# An antibody Fv against a 5-oxoprolinase subunit B family protein

## The starting design and how it sits

The starting design is an antibody Fv whose heavy and light chains meet a patch of helix, strand and loop. Its target is a 5-oxoprolinase subunit B family protein from Pseudomonadota, possibly a single domain of it. All structures and binding effects here come from computation, not experiment.

Target: ICIRDRGKTIEIPVDYGGEYATDLPALCDLSGLSDREVVRIHHEATYRVFALGSAPGFGYLHGLDPRIYMPRKTVPSLKIPKGCVTIGGMQTGVAMLTGPNGWNSIGFATLEMFDPTLPSPAMMAPGDTVRFLPARIEL

Starting design: VH: QVQLVQSGAEVKKPGSSVKVSCKASGGTFRDLTISWVRQAPGQGLEWMGRIKPRRGKTNYAQKFQGRVTITADESTSTAYMELSSLRSEDTAVYYCASEEDLTEDDFEPKEIWGQGTMVTVSS VL: DIQMTQSPSSLSASVGDRVTITCRASQGVNSNLAWYQQKPGKAPKLLIYDASSLQTGVPSRFSGSGSGTDFTFTISSLQPEDIATYYCQQQRNEVRTFGGGTKVEIK

In silico complex, binder last:
Amino acid sequence: ICIRDRGKTIEIPVDYGGEYATDLPALCDLSGLSDREVVRIHHEATYRVFALGSAPGFGYLHGLDPRIYMPRKTVPSLKIPKGCVTIGGMQTGVAMLTGPNGWNSIGFATLEMFDPTLPSPAMMAPGDTVRFLPARIEL
Amino acid sequence: QVQLVQSGAEVKKPGSSVKVSCKASGGTFRDLTISWVRQAPGQGLEWMGRIKPRRGKTNYAQKFQGRVTITADESTSTAYMELSSLRSEDTAVYYCASEEDLTEDDFEPKEIWGQGTMVTVSS
Amino acid sequence: DIQMTQSPSSLSASVGDRVTITCRASQGVNSNLAWYQQKPGKAPKLLIYDASSLQTGVPSRFSGSGSGTDFTFTISSLQPEDIATYYCQQQRNEVRTFGGGTKVEIK
């Protein structure tokens, strides 16, 4: 696990596809893109932490390519696992709590981004840069 | 580079079963997806099913559901396709094909086909 | 399972001709469509993935277009070595489906 104290860039390993990418088919339907192209577009973009959310360590990430915008679900999924890499509207982020969630899951990240035992518990801060690195692509 | 070598030709009677093997080398077997495709003489390609060895997940075309079983043995890097209740119309060349998981630097499919196995069903 | 209707079933053309083959899916498959070439006695070879992306090493005279339900495969200038049967395959979900194939011959 790589934590950058003065980091302007946070790199998050992601398992794209697989069992946690429950909304990837719907995103493909909405965008008209293949699953391969959705993954390429998402991971190649550079994101900026716009703001932190109420869930500890959750960052709203800006920079999502308009081709893969996807509205939040009107009826949230009953249970989105902590770690799911998600899209909500024009933003992307990593779920920090397991539970009901209207964002659209396309992958999974195991990197711990909130540790309450540290002086600065949240890895992300507004203005930080985030990149997603494919650790596995299971489509 | 991945290579796939299939078992030899088989002649079977109606009502019996056939099990074709597909041995992979030159890659990481559990990171492959192994598919089975058949082709009757003079006919088109027919996708039968697939397995992802990592979790043992299988998917079958509806036409073969209930008659086909695809399995994988990680210790021998070998996938198997078993087709039961054989009929004369099951006479075909059976292919296995593999696809590797994509990497961040290369989103091009890496697809390799076995040499094919002729299965003849006759009385 | 998604049905794939490929047309024509066969065609004859002269060297240098433009050849067009179509596939229609029974439901939308986005851009998850591949084109394969199969020469007699050989396993199929992938030419095009994601509807329009060319595999490395495949000549540029081959191309694909379309999304959703309607797809086109084109050989811009038919060559003698292009005698083969061509298949589309939808790859939208875990169960894949081939089209019926198009046998391409030289006049």

Numbering runs sequentially along each chain, not by an antibody scheme. Heavy CDR3 lies across the target's Arg36 to His43 helix and Pro134 to Ile137 strand, while heavy CDR2 reaches target Glu19, Glu138 and Leu139. The light chain covers target Cys28 to Arg36. Each mutant is built on the current lead, initially this design, and compared with it.

## Around target Asp29 and Arg36

Light R92K changes an arginine that forms a salt bridge with target Asp29. The mutation is predicted to be tolerated, ranking about the same, and the lead stays as it is. Lysine keeps the bridge, although light Asn30 stops packing on target Cys28. Either positive side chain seems to serve.

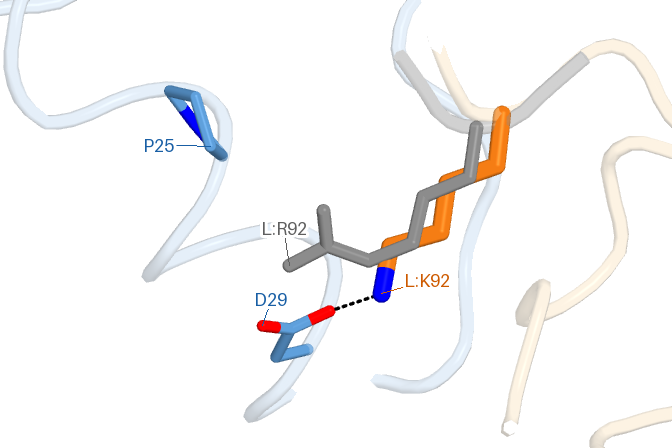
Light R92K near target Pro25 and Asp29, with the old side chain gray, the new one orange and target residues blue. Throughout, dashed lines are the polar contacts of just the one model drawn; the text goes by what most predictions agree on, which may be fewer bonds.

Heavy L102F replaces a leucine resting against target Arg36 and Ile137. This mutant ranks far worse and cannot be placed reliably on the target. A rigid aromatic ring may be too bulky for the space between helix and strand.

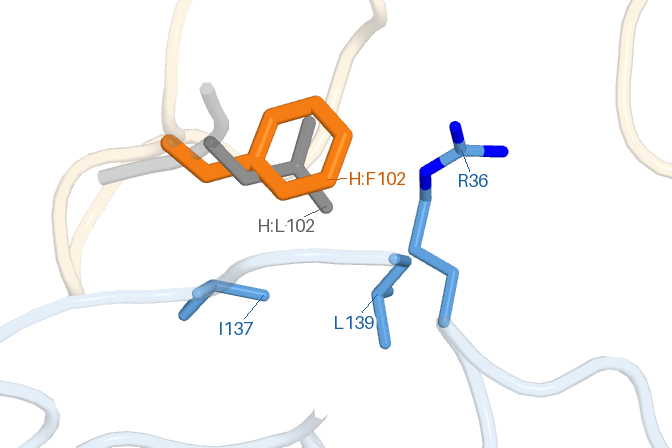
Heavy L102F with target Arg36, Ile137 and Leu139.

Light Y49E alters a framework tyrosine that packs on target Arg36. It is predicted to weaken binding greatly, leaving the docking uncertain. Glutamate might seem a natural partner for arginine, but it gives up the ring's broad surface and may repel neighboring light Asp50.

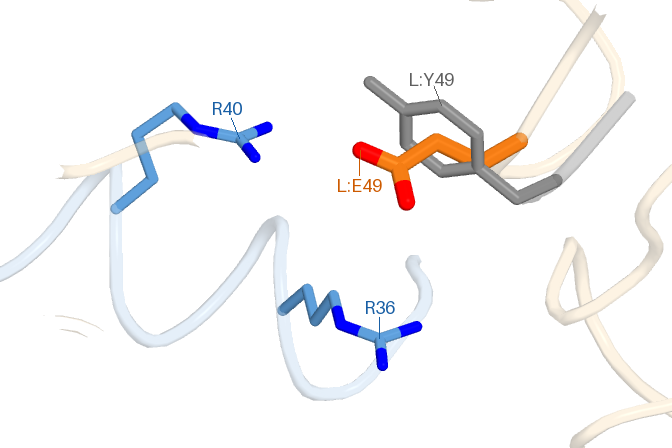
Light Y49E beside target Arg36 and Arg40.

The next mutant combines heavy R55F + light S31K + light Y49Q. In the lead, heavy Arg55 bridges target Glu19 and Glu138, light Ser31 hydrogen-bonds to the backbone of target Gly32, and light Tyr49 lies against target Arg36. The combination ranks far worse, with no dependable pose. Losing both the salt bridges and the tyrosine ring could explain this, but the effects cannot be separated.

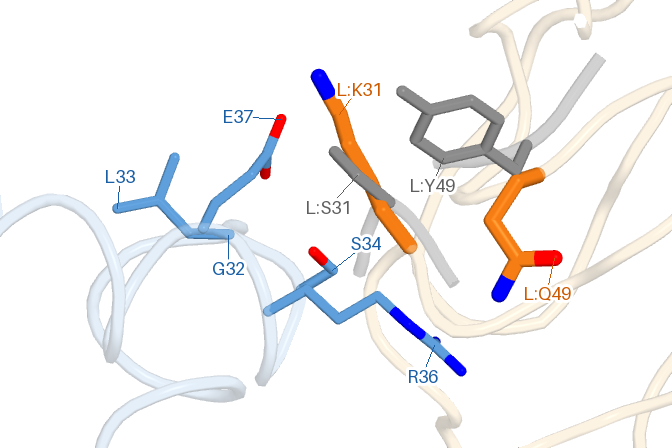
Light S31K + Y49Q with target Gly32 to Ser34, Arg36 and Glu37.

Heavy R55K + heavy F107Y + light D50Y also changes that bridging arginine. Heavy Phe107 covers target Arg36, Val39, Arg40, His43 and Ile137, while light Asp50 hydrogen-bonds to target Ser34 and pairs with Arg36. The mutant is predicted to bind far worse, and no clear arrangement emerges. Two substitutions look conservative, yet an added hydroxyl may crowd the phenylalanine's site, and the third removes a charge partner for target Arg36.

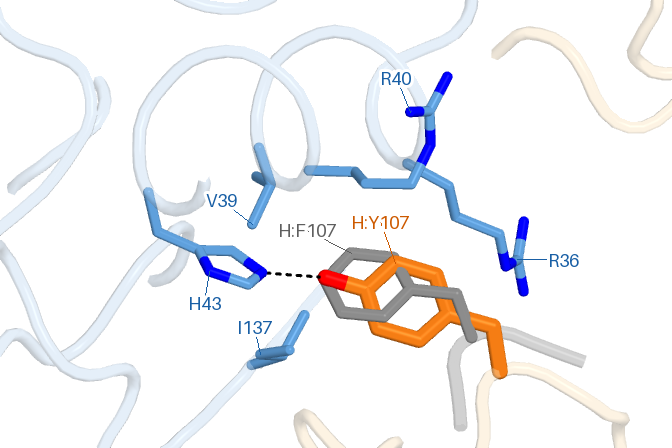
Heavy F107Y among target Arg36, Val39, Arg40, His43 and Ile137.

## Light CDR1 and its neighbors

Light S31V takes away the serine hydroxyl at the position that hydrogen-bonds to target Gly32. It is predicted to strengthen binding and becomes the current lead. Valine packs on target Ser34, which light Asn32 no longer does.

Across the interface, heavy Lys52 trades its hydrogen bond to target Leu139 for a salt bridge with Glu138. Heavy Asp101 pairs with target Arg136, heavy Leu102 gains a backbone hydrogen bond to target Ile137, and heavy Phe107 leaves target His43. The small branched side chain may help the whole Fv settle against the strand.

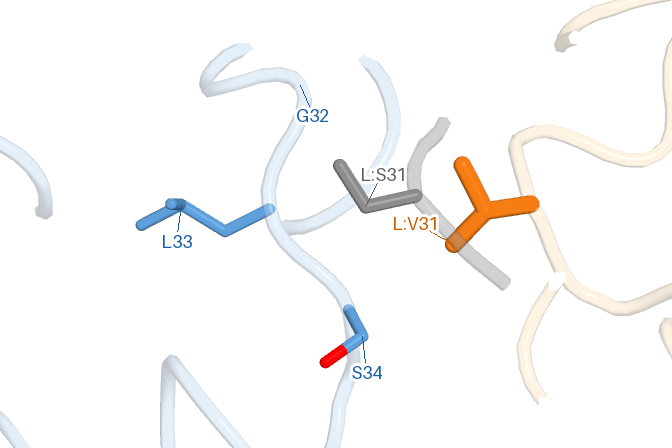
Light S31V beside target Gly32, Leu33 and Ser34.

Heavy L102Q + heavy F107H + light N32F changes both hydrophobic residues lying on target Arg36 and Ile137, plus an asparagine that only grazes target Asp35. The set is predicted to be severely damaging, and its placement is unresolved. Making the core more polar is a plausible cause, though the new light-chain ring could also contribute.

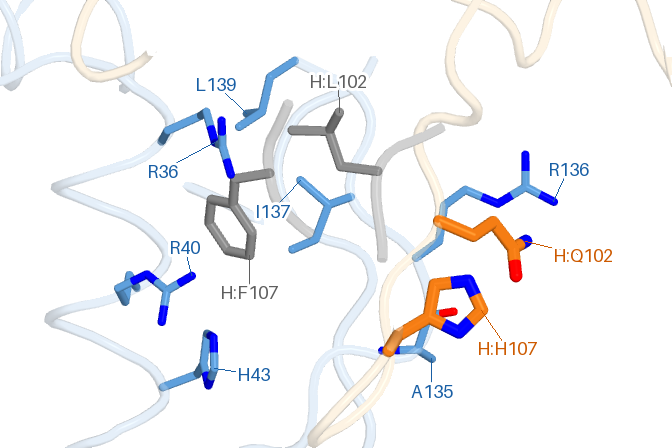
Heavy L102Q + F107H near target Arg36, Arg40, His43, Ile137 and Leu139.

Light N30G + D50N + R92Q involves three polar contacts. Light Asn30 hydrogen-bonds to target Cys28 and Asp29, light Asp50 pairs with target Arg36, and light Arg92 with target Asp29. The mutant ranks far worse and finds no convincing pose. Removing two salt bridges and a hydrogen-bonding side chain together probably leaves the light chain too little grip.

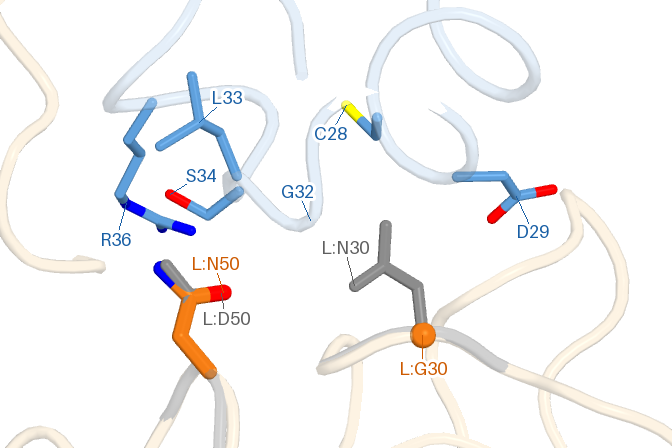
Light N30G + D50N laid onto the earlier design's pose, near target Cys28, Asp29, Ser34 and Arg36.

## The CDR3 loops and flanking polar contacts

Heavy E99L replaces a glutamate that pairs with target Arg36 in the starting design but only brushes it in the current lead. This mutant ranks worse and is set aside. Leucine makes no lasting target contact. Heavy Asp106 and Phe107 gain contacts on the target helix, while heavy Asp101, Leu102 and Glu104 lose contacts along the strand. A hydrophobic residue at the base of CDR3 may therefore shift the loop unfavorably.

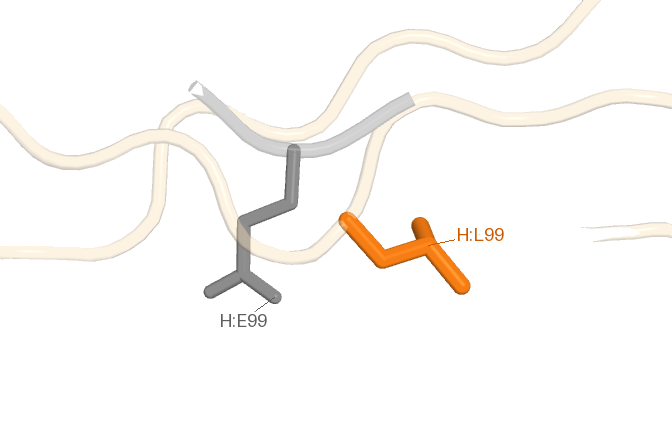
Heavy E99L, with the old binder laid onto the new pose and no target residue close enough to draw.

Light N30Y swaps out the asparagine that hydrogen-bonds to target Asp29 and the backbone of Cys28. Binding is predicted to weaken sharply, with no trustworthy model of the complex. Tyrosine is probably too large to reproduce the amide's close polar fit.

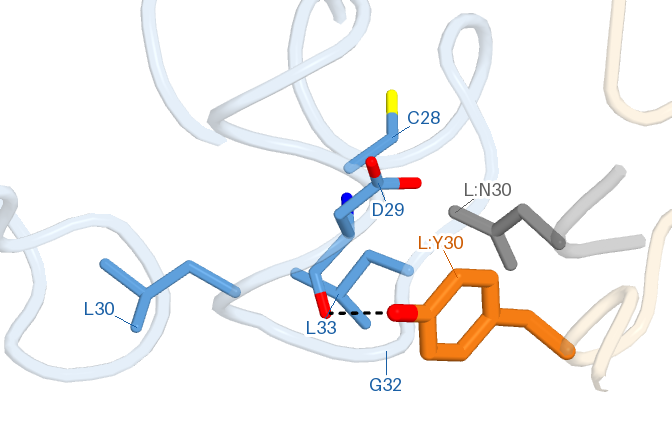
Light N30Y beside target Cys28, Asp29, Leu30, Gly32 and Leu33.

Heavy E99Q + light E94D + light R96W involves peripheral residues. Heavy Glu99 skims target Arg36, light Arg96 skims target Leu139, and light Glu94 has no steady partner. The combination is predicted to be advantageous, and all three mutations enter the current lead. None of the new residues holds a stable target contact, so the contacts do not explain the gain, and no single mutation can be credited. Heavy position 99 evidently can do without its charge in this setting.

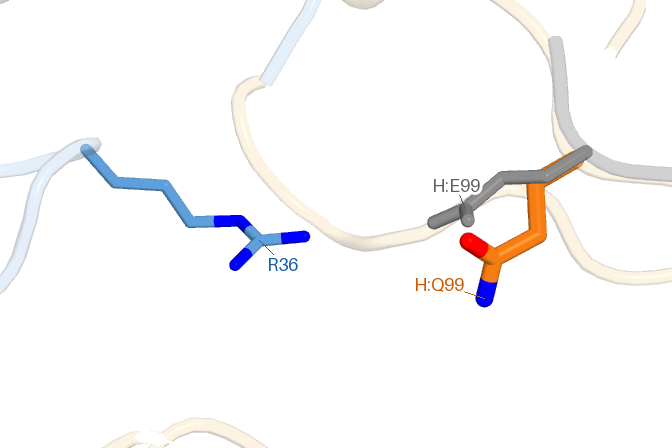
Heavy E99Q with target Arg36.

In heavy K52N + heavy T103N + light D50T, the lysine pairs with target Glu138, the threonine lightly touches target Ile137, and the aspartate engages target Ser34 and Arg36. The mutant is predicted to bind much worse, and its orientation is uncertain. Losing a salt bridge from each chain is a likely reason, though neither loss is tested alone.

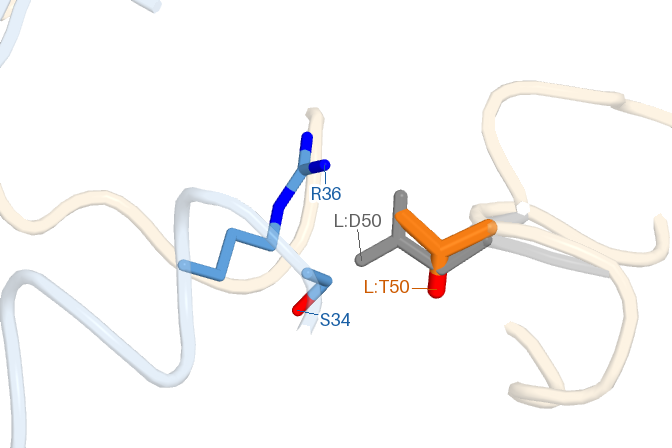
Light D50T laid onto the earlier design's pose, with target Ser34 and Arg36.

## Heavy CDR3 across helix and strand

Heavy E104R reverses the charge of a residue packing on target His43 and Pro134. It ranks better and is carried forward as the current lead. Arginine keeps only the Pro134 contact, and light Asn30 loses its hydrogen bond to target Asp29. With no new salt bridge, the contacts offer little explanation, though easing the acidity of this loop might help.

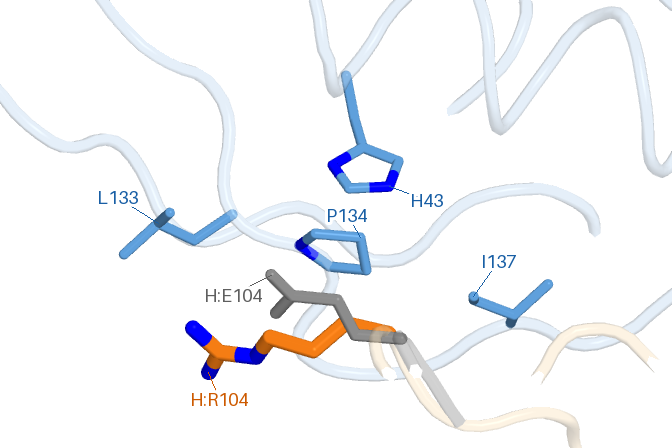
Heavy E104R near target His43, Leu133, Pro134 and Ile137.

Heavy R54S + heavy F107Y + light Y49N changes an arginine packed on target Arg136 despite their like charges, the phenylalanine spanning helix and strand, and the tyrosine on target Arg36. It ranks far worse, without a credible docked structure. Any relief of repulsion may be outweighed by disturbing both aromatic contacts.

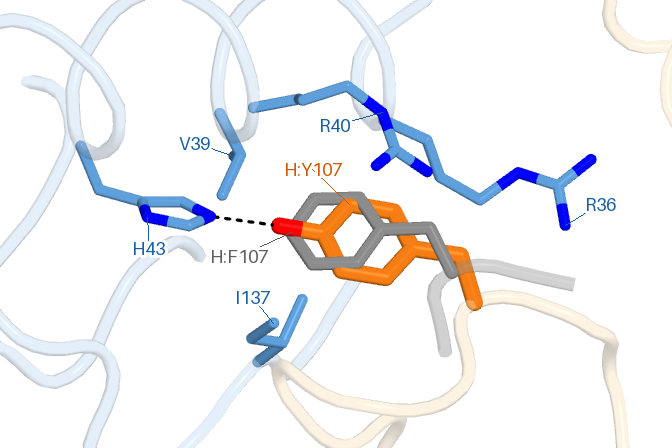
Heavy F107Y with target Arg36, Val39, Arg40, His43 and Ile137.

Heavy D101S + heavy F107L + light Y49F alters an aspartate now packing on target Ile137 and Glu138, along with the same two aromatics. Predicted binding is worse, so the lead is kept. Light Phe49 still packs on target Arg36, but heavy Ser101 hardly reaches the strand. Heavy Leu107 packs and makes a backbone hydrogen bond at target Arg36 while missing Val39, Arg40 and Ile137. The smaller heavy-chain residues probably cover too little surface.

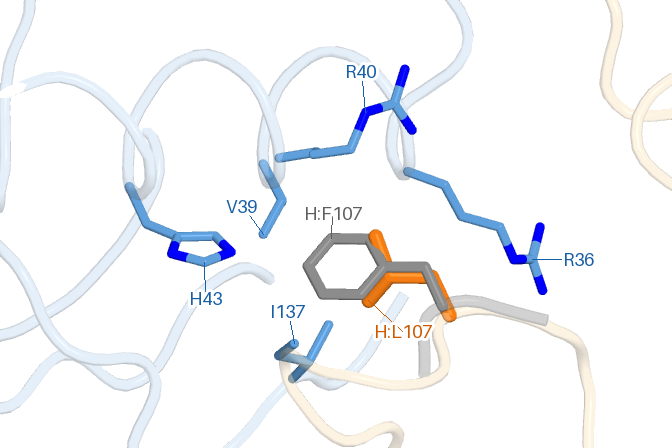
Heavy F107L among target Arg36, Val39, Arg40, His43 and Ile137.

## The whole interface

The best design carries heavy E99Q + E104R and light S31V + E94D + R96W. It ranks far better than the start, and its interface is predicted with confidence.

Final design: VH: QVQLVQSGAEVKKPGSSVKVSCKASGGTFRDLTISWVRQAPGQGLEWMGRIKPRRGKTNYAQKFQGRVTITADESTSTAYMELSSLRSEDTAVYYCASQEDLTRDDFEPKEIWGQGTMVTVSS VL: DIQMTQSPSSLSASVGDRVTITCRASQGVNVNLAWYQQKPGKAPKLLIYDASSLQTGVPSRFSGSGSGTDFTFTISSLQPEDIATYYCQQQRNDVWTFGGGTKVEIK

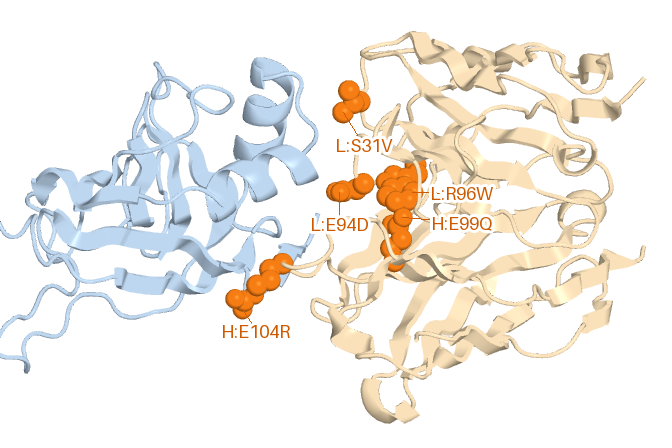
The final complex, with the target pale blue, the binder pale orange and side chains that differ from the start as orange spheres.

## What this target wants

The predictions favor enclosing target Arg36 with heavy Leu102, Phe107 and Pro109, an aromatic ring at light 49, and the negative charge of light Asp50. Heavy Leu102 and Phe107 also link that helix to target Ile137, beside heavy Asp101.

Around this core, the models favor positive side chains facing target acids: heavy Lys52 at Glu138, heavy Arg55 at Glu19 and Glu138, and arginine or lysine at light 92 for Asp29. They also prefer a compact polar residue at light 30, valine at light 31 and arginine at heavy 104.

Single mutants argue against phenylalanine at heavy 102, leucine at heavy 99, glutamate at light 49 and tyrosine at light 30. Replacing heavy Phe107 or light Asp50, or removing the flanking salt bridges, also looks unfavorable, although that evidence comes only from combined mutations.